The starting design is an antibody Fv that sits against a carrier domain-containing protein from Actinomycetes, reaching its helices and loops with all three VH CDRs and CDR-L1 of VL.

Target sequence: MTTQTREDISSELLTFIRESFLAGDPEGELDADTPLLELGILNSLNTATLIAHLGERFGVHVPLMDVTATTFKSVRTLSEIVHESLSRK

Starting design: VH: QVQLVQSGAEVKKPGSSVKVSCKASGGTFSKSLISWVRQAPGQGLEYLGWIYPGLSYTKYNEKFKGRVTITADKSTSTAYMELSSLRSEDTAVYYCARDRDIYDESEEPTLYWGQGTMVTVSS VL: DVVMTQSPLSLPVTLGQPASISCRSSQSLLDPLLGTLLYWFQQRPGQSPRRLIYKVSNRLSGVPDRFSGSGSGTDFTLKISRVEAEDVGVYYCMQTLNGIATFGQGTKLEIK

Co-folded model of the target and the binder:
Amino acid sequence: MTTQTREDISSELLTFIRESFLAGDPEGELDADTPLLELGILNSLNTATLIAHLGERFGVHVPLMDVTATTFKSVRTLSEIVHESLSRK
Amino acid sequence: QVQLVQSGAEVKKPGSSVKVSCKASGGTFSKSLISWVRQAPGQGLEYLGWIYPGLSYTKYNEKFKGRVTITADKSTSTAYMELSSLRSEDTAVYYCARDRDIYDESEEPTLYWGQGTMVTVSS
Amino acid sequence: DVVMTQSPLSLPVTLGQPASISCRSSQSLLDPLLGTLLYWFQQRPGQSPRRLIYKVSNRLSGVPDRFSGSGSGTDFTLKISRVEAEDVGVYYCMQTLNGIATFGQGTKLEIK
Repeated sequence: MTTQTREDISSELLTFIRESFLAGDPEGELDADTPLLELGILNSLNTATLIAHLGERFGVHVPLMDVTATTFKSVRTLSEIVHESLSRK
Repeated sequence: QVQLVQSGAEVKKPGSSVKVSCKASGGTFSKSLISWVRQAPGQGLEYLGWIYPGLSYTKYNEKFKGRVTITADKSTSTAYMELSSLRSEDTAVYYCARDRDIYDESEEPTLYWGQGTMVTVSS
Repeated sequence: DVVMTQSPLSLPVTLGQPASISCRSSQSLLDPLLGTLLYWFQQRPGQSPRRLIYKVSNRLSGVPDRFSGSGSGTDFTLKISRVEAEDVGVYYCMQTLNGIATFGQGTKLEIK
């Protein structure tokens, strides 16, 4: 059983968001605290894509009650949810 | 203190283009949304689009998509709006507006406005 | 496109009396993650617009408490409990659903 750190998860999520939603982020400006929802980088449609990715990559199902503006605000908050979910398993 | 200073008034012929600048000071330019809004004489407000300079991430009002281009230069803290294929109905005051620094959650979502740039399109 | 319709478009008011401005959207402004994306702006004569209220009912600092916003879904209201001379101007509602704002037509408030 491999325990990923929250930082490892954060790095993977940053890469996924850069490639999937930001055309690679060539200036490298995306960071863990970028407000994904306020900027519209995450919205109703691509949040579903991200949730699917969490299931595929990490085996994590995000409960509907955890799909909130607080939890999906940034990569930091997302990595915390993923890390906590993996720690329960 | 957030300040937005726009370029001066312009008179343009139909079919040409105009590029309005908006120089920002105060706060962190790369981490603020810069919006463009216009107001034709005696009329209401009309939204053109916005840029997040840190990511060069833009959104445009579909009414203007294809004619409007919004860009930013982080090194000079300056945003630009270019409107092409000008028509007489594009005569308006063009405003830039800046939201609060996104990374400073202690601030309210206050919107700071430039002084406006009159663009007159006449034959 | 989300269409924002204000009424009335002209609102003459006696000093000290209440004023009420209605704003209707062509679709619900509720975002499941961000809340209800409805904003109110004031534009005094000869000035740039300013934001008064964000997300339906939240007054910005420096906005007098005689201003209040309410509503949900597609129907919203800005109220001024006691109109003062400084309240003269044009009031706009605005939505930001889907990341692009649209404004209502504006309501011109005047002292009669």

Every structure and binding effect here comes from computer prediction, not measurement. Numbering is sequential along each chain.

VH L33, Y52 and I102 gather around target L39, with VH L55 and Y57 covering neighboring nonpolar residues. VH Y103 lies along target D33 to P35, and VL L33 and L34 meet target L37. Salt bridges join VH K74, R100 and E105 to target E29, E38 and K73, respectively. Each design is compared with its parent, the best design so far, and only a replacement that comes out ahead is kept.

## Design 1

Q: VH Y52, in CDR-H2, rests against target L39. What does Y52I do?

A: It comes out behind in the prediction. No reliable pose emerges, but a short, branched side chain may cover the leucine less well than a flat ring.

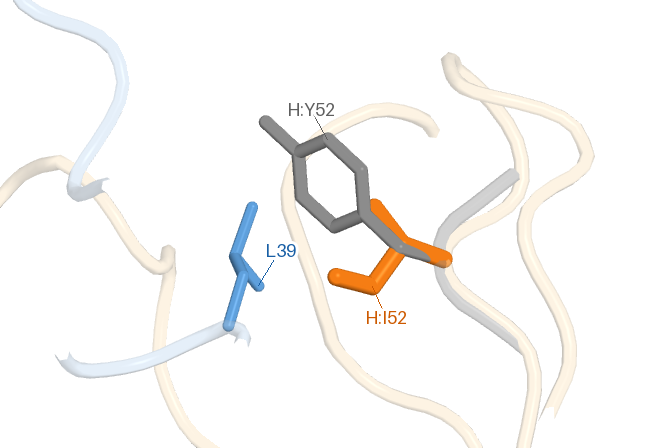
VH Y52I overlaid on the parent's pose near target L39, with the old side chain gray, the new one orange and target residues blue. Throughout, dashed lines are the polar contacts of just the one model drawn; the text counts only contacts that most of the models share.

## Design 2

Q: VH E105, in CDR-H3, forms a salt bridge with target K73. How does E105L fare?

A: The modelled interface deteriorates, and the binder's placement is uncertain. Leucine cannot pair with the lysine's charge, which probably accounts for the loss.

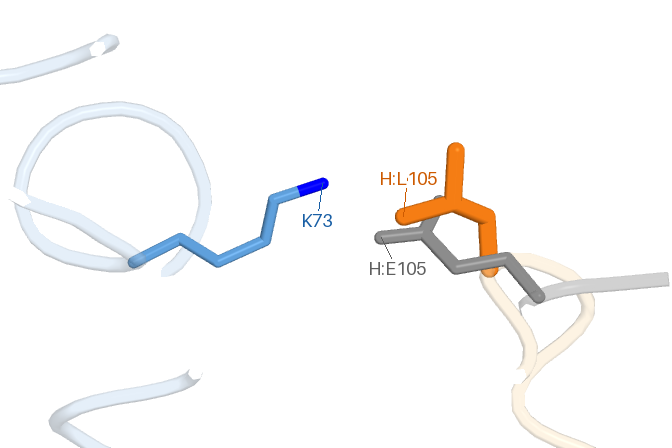
VH E105L laid onto the parent's pose beside target K73.

## Design 3

Q: VH G54, in CDR-H2, only grazes target E27 and E29. What follows from G54Y?

A: This design falls behind in the prediction, with no dependable contacts to inspect. A bulky, uncharged ring may be a poor match for this acidic loop.

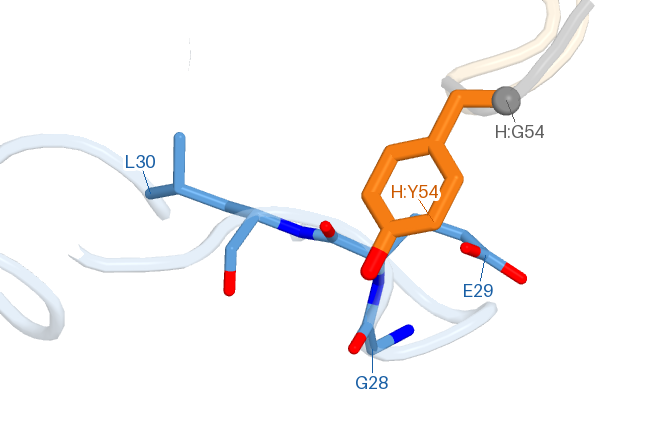
VH G54Y overlaid on the parent's pose, with target G28, E29 and L30.

## Design 4

Q: VH L55, in CDR-H2, nestles against target L22, E29 and L30. What is the effect of L55W?

A: The modelled interface deteriorates. The pose is unresolved, but tryptophan may be too large for the space that leucine occupies.

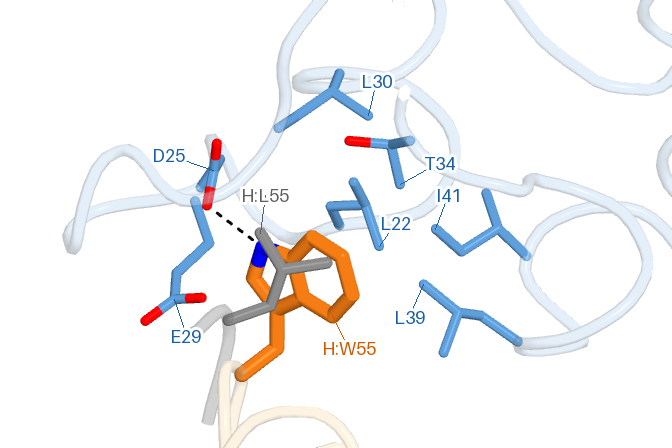
VH L55W among target residues including L22, E29 and L30.

## Design 5

Q: VL L34, in CDR-L1, touches target L37. How does L34F compare?

A: It comes out behind in the prediction and cannot be placed with confidence. Both side chains are nonpolar, so the ring's size or shape is the likelier problem.

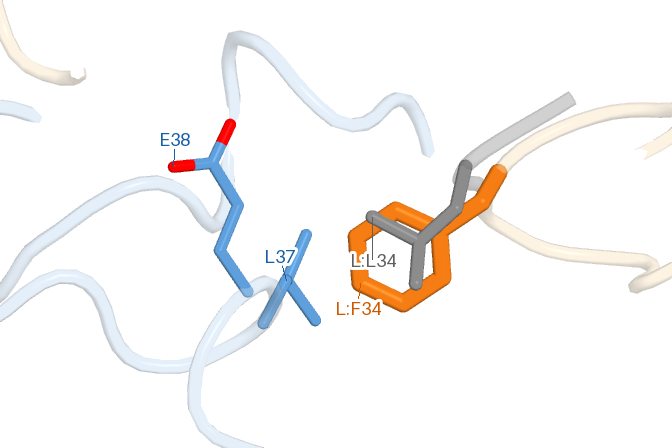
VL L34F beside target L37 and E38.

## Design 6

Q: VH Y57, in CDR-H2, lies against target L22 and I41. What happens with Y57V?

A: The prediction puts it behind the parent, without settling on a pose. Valine is hydrophobic but may be too short to reach the surface that the ring covers.

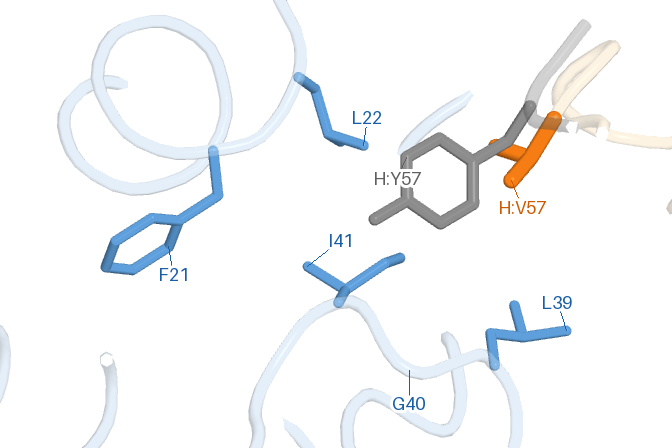
VH Y57V with target F21, L22, L39, G40 and I41.

## Design 7

Q: VH E105 pairs with target K73 in the parent. What does E105W bring?

A: The modelled interface deteriorates, and the new contacts are uncertain. Leucine and tryptophan differ greatly in size yet both fall behind, which points to the missing negative charge.

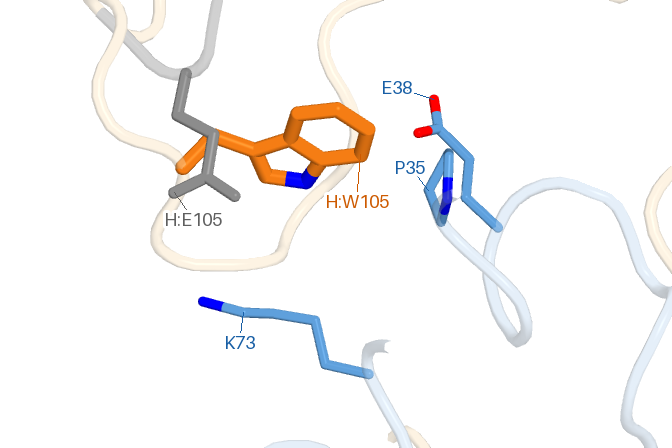
VH E105W near target P35, E38 and K73.

## Design 8

Q: VH Y103, in CDR-H3, covers target D33, T34 and P35 and hydrogen-bonds to T34. How does Y103L fare?

A: It comes out behind in the prediction, with no trustworthy pose. Leucine has neither a hydroxyl nor an aromatic face to lay against proline, and either loss could matter.

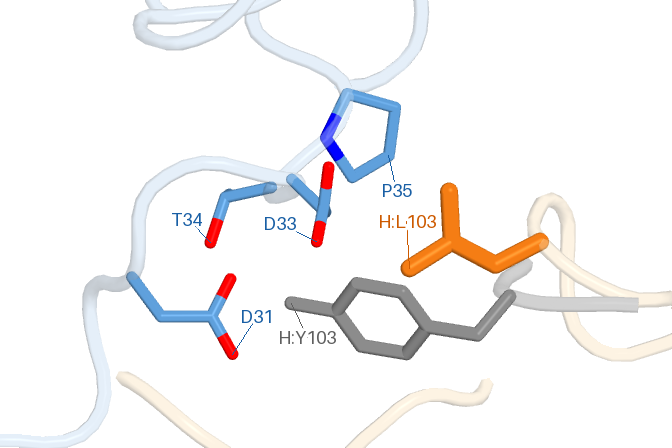
VH Y103L laid onto the parent's pose, with target D31, D33, T34 and P35.

## Design 9

Q: VL L33, in CDR-L1, contacts target L37 and T68. What does L33F do?

A: The modelled interface improves, and this design becomes the parent. VL F33 keeps both contacts and adds target T47, V67 and A69, while VH Y57 picks up target L39. The broader ring appears to fill a patch that leucine only partly covers.

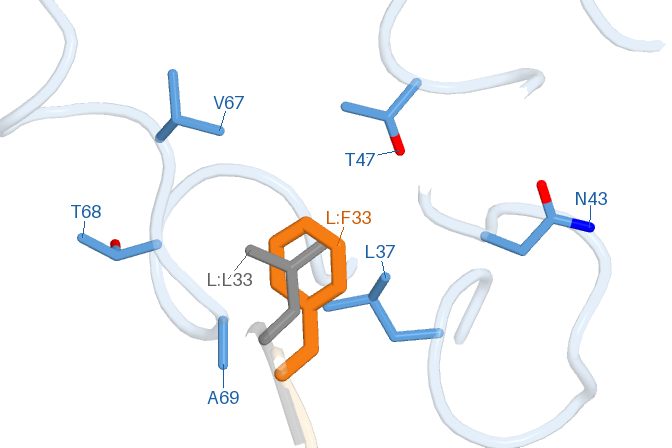
VL L33F with target L37, N43, T47, V67, T68 and A69.

## Design 10

Q: VH Y52 still meets target L39. What follows from Y52R?

A: It comes out far behind in the prediction, and no reliable pose is found. Arginine removes the ring and brings a charge to a nonpolar contact, where shedding water is probably costly.

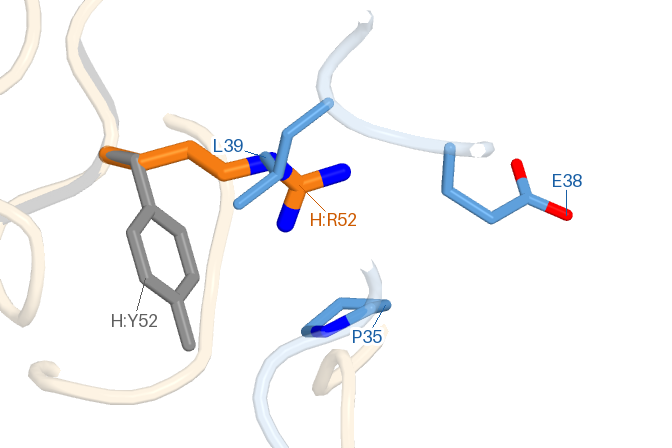
VH Y52R overlaid on the parent's pose near target P35, E38 and L39.

## Design 11

Q: At the same contact between VH Y52 and target L39, what does Y52F do?

A: It comes out ahead in the prediction and is carried forward with VL L33F. VH F52 stays on target L39, and VL F33 gains target S44 and F72. The site seems to suit a ring without a polar hydroxyl, though the unchanged local contact does not itself explain the gain.

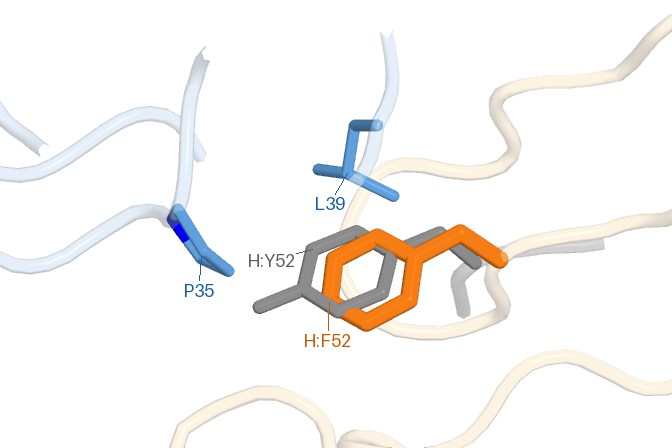
VH Y52F beside target P35 and L39.

## Design 12

Q: In this parent, VH Y103 lies along target D33, T34 and P35. How does Y103M compare?

A: The modelled interface deteriorates sharply, leaving the pose in doubt. Like leucine, methionine is nonaromatic, which suggests that this loop needs more than a hydrophobic partner.

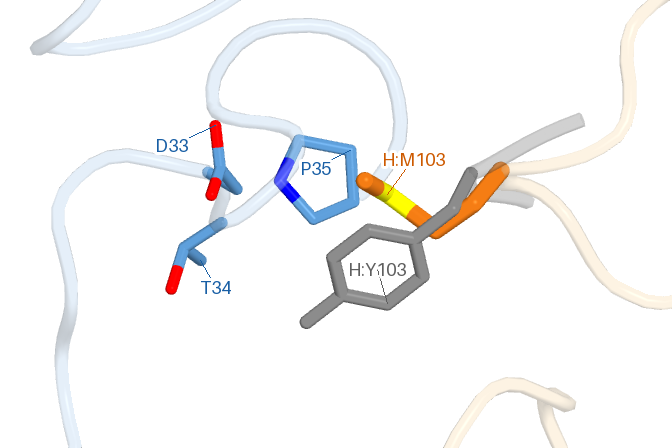
VH Y103M with target D33, T34 and P35.

## Design 13

Q: VL L34 leans on target L37. What is the effect of L34I?

A: The design falls behind in the prediction. VL I34 only brushes target L37, probably because branching nearer the backbone puts the same bulk in a less useful place.

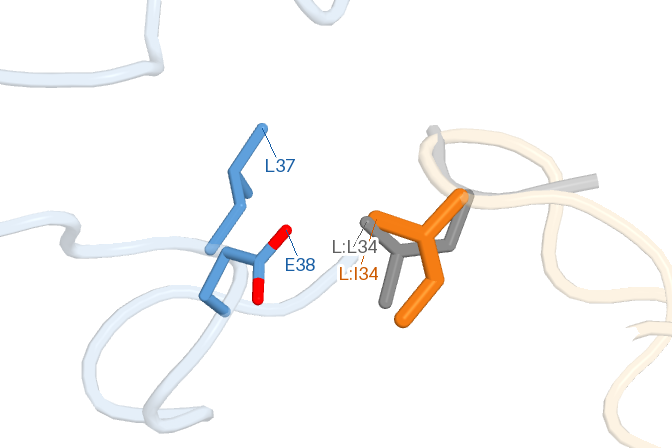
VL L34I next to target L37 and E38.

## Design 14

Q: VL F33 now touches target L37, N43, S44, T47, V67, T68, A69 and F72. What happens with F33L?

A: The modelled interface deteriorates. Leucine retains only target L37, V67 and T68, supporting the idea that the ring's value lies in its wider coverage.

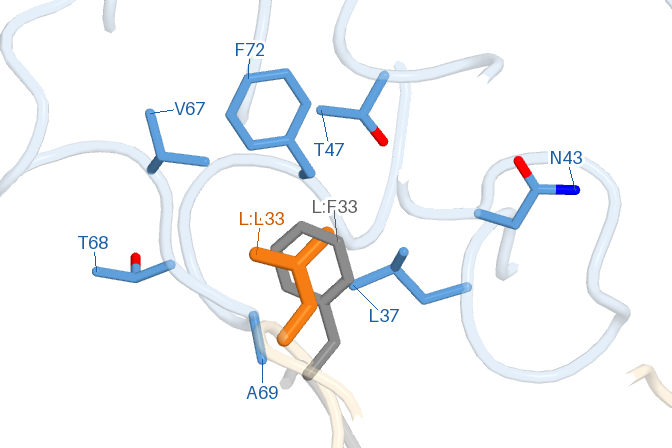
VL F33L with target L37, N43, T47, V67, T68, A69 and F72.

## Design 15

Q: VH F52 sits against target L39. How does F52M fare?

A: The prediction places it far behind the parent and offers no dependable pose. With isoleucine, arginine and methionine all falling behind here, a rigid aromatic face seems to matter.

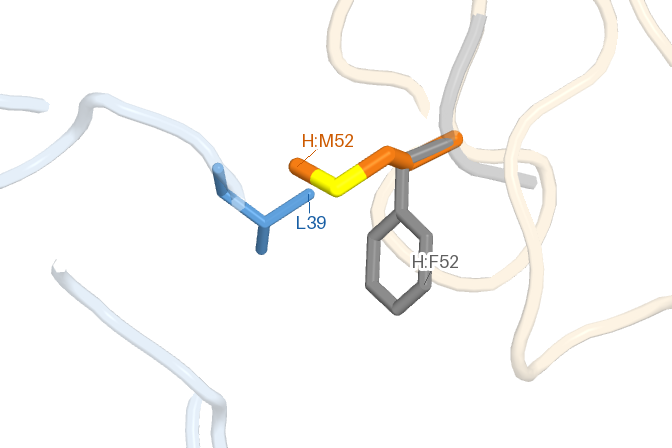
VH F52M laid onto the parent's pose beside target L39.

## Design 16

Q: VH Y57 contacts target L22 and I41. What does Y57H do?

A: It comes out about level in the prediction, so the parent stays. VH H57 keeps target L22 but not I41, and VL F33 loses target S44 and F72. Those losses would suggest a decline, so the contacts do not explain the tie; perhaps a smaller ring suffices where valine does not.

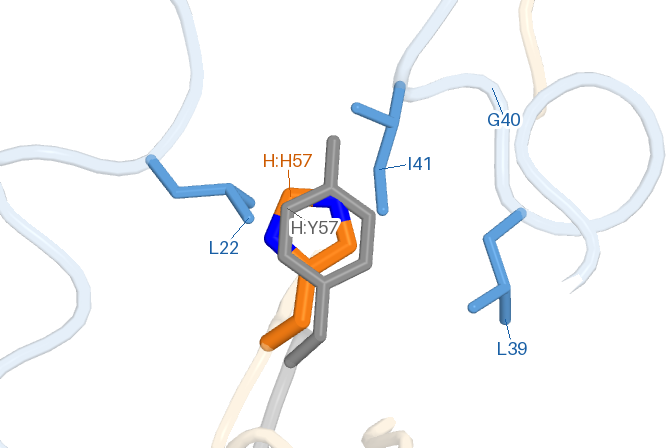
VH Y57H with target L22, L39, G40 and I41.

## Design 17

Q: VH G54 makes only glancing contact with target E29. What follows from G54K?

A: The modelled interface improves greatly, and the replacement is kept. VH K54 lies against target E29, hydrogen-bonds to its backbone and forms salt bridges with E29 and D31. VH Y103 gains packing against target D31 and hydrogen bonds to D31 and T34, while VL F33 loses target T47 and F72. Since tyrosine falls behind here, the gain probably comes from a complementary charge on a flexible chain.

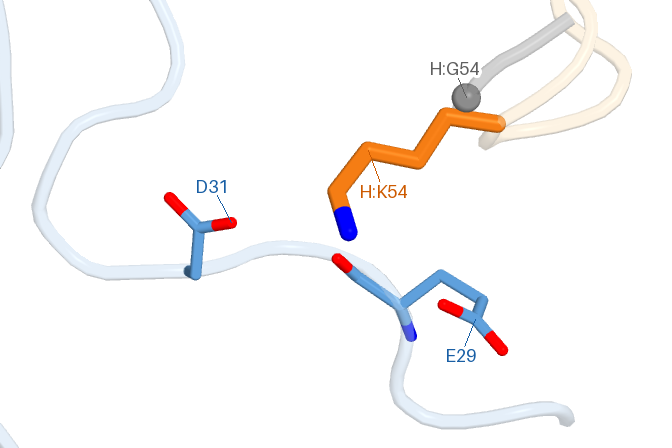
VH G54K beside target E29 and D31.

## What the predictions favor

The best design overall is design 17, which carries VH Y52F + VH G54K + VL L33F. It comes out far ahead of the start in the prediction, with a confidently modelled interface.

Final design: VH: QVQLVQSGAEVKKPGSSVKVSCKASGGTFSKSLISWVRQAPGQGLEYLGWIFPKLSYTKYNEKFKGRVTITADKSTSTAYMELSSLRSEDTAVYYCARDRDIYDESEEPTLYWGQGTMVTVSS VL: DVVMTQSPLSLPVTLGQPASISCRSSQSLLDPFLGTLLYWFQQRPGQSPRRLIYKVSNRLSGVPDRFSGSGSGTDFTLKISRVEAEDVGVYYCMQTLNGIATFGQGTKLEIK

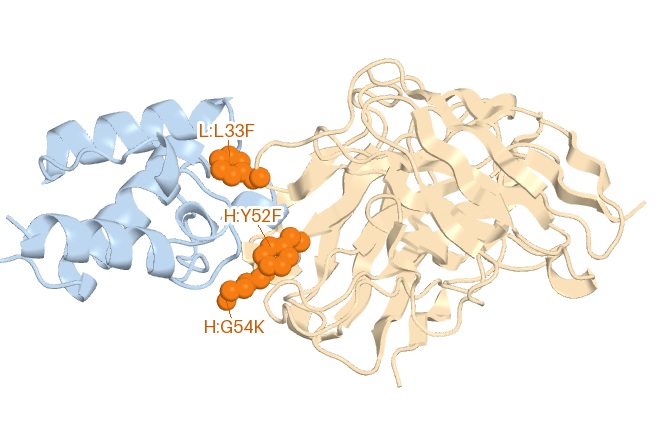
The whole final complex, with the target pale blue, the binder pale orange and side chains that differ from the start as orange spheres.

On the target's nonpolar surfaces, the predictions favor well-fitted rings. Target L39 takes phenylalanine at VH 52, supported by VH W50 and I102, and the patch formed by target L37 and V67 to A69 takes phenylalanine at VL 33. Tyrosine at VH 103 supplies both packing and hydrogen bonds along target D31 to P35. VH 57, facing target L22, accepts tyrosine or histidine, while leucine is the best residue tried at VH 55 and VL 34.

At the charged sites, the predictions favor opposite charges: lysine at VH 54 for target E29 and D31, and glutamate at VH 105 for target K73. They weigh against removing the rings at VH 52, 57 and 103 or VL 33, adding bulky rings at VH 54, VH 55 or VL 34, moving the branch point at VL 34, and trading the VH 105 salt bridge for a hydrophobic side chain.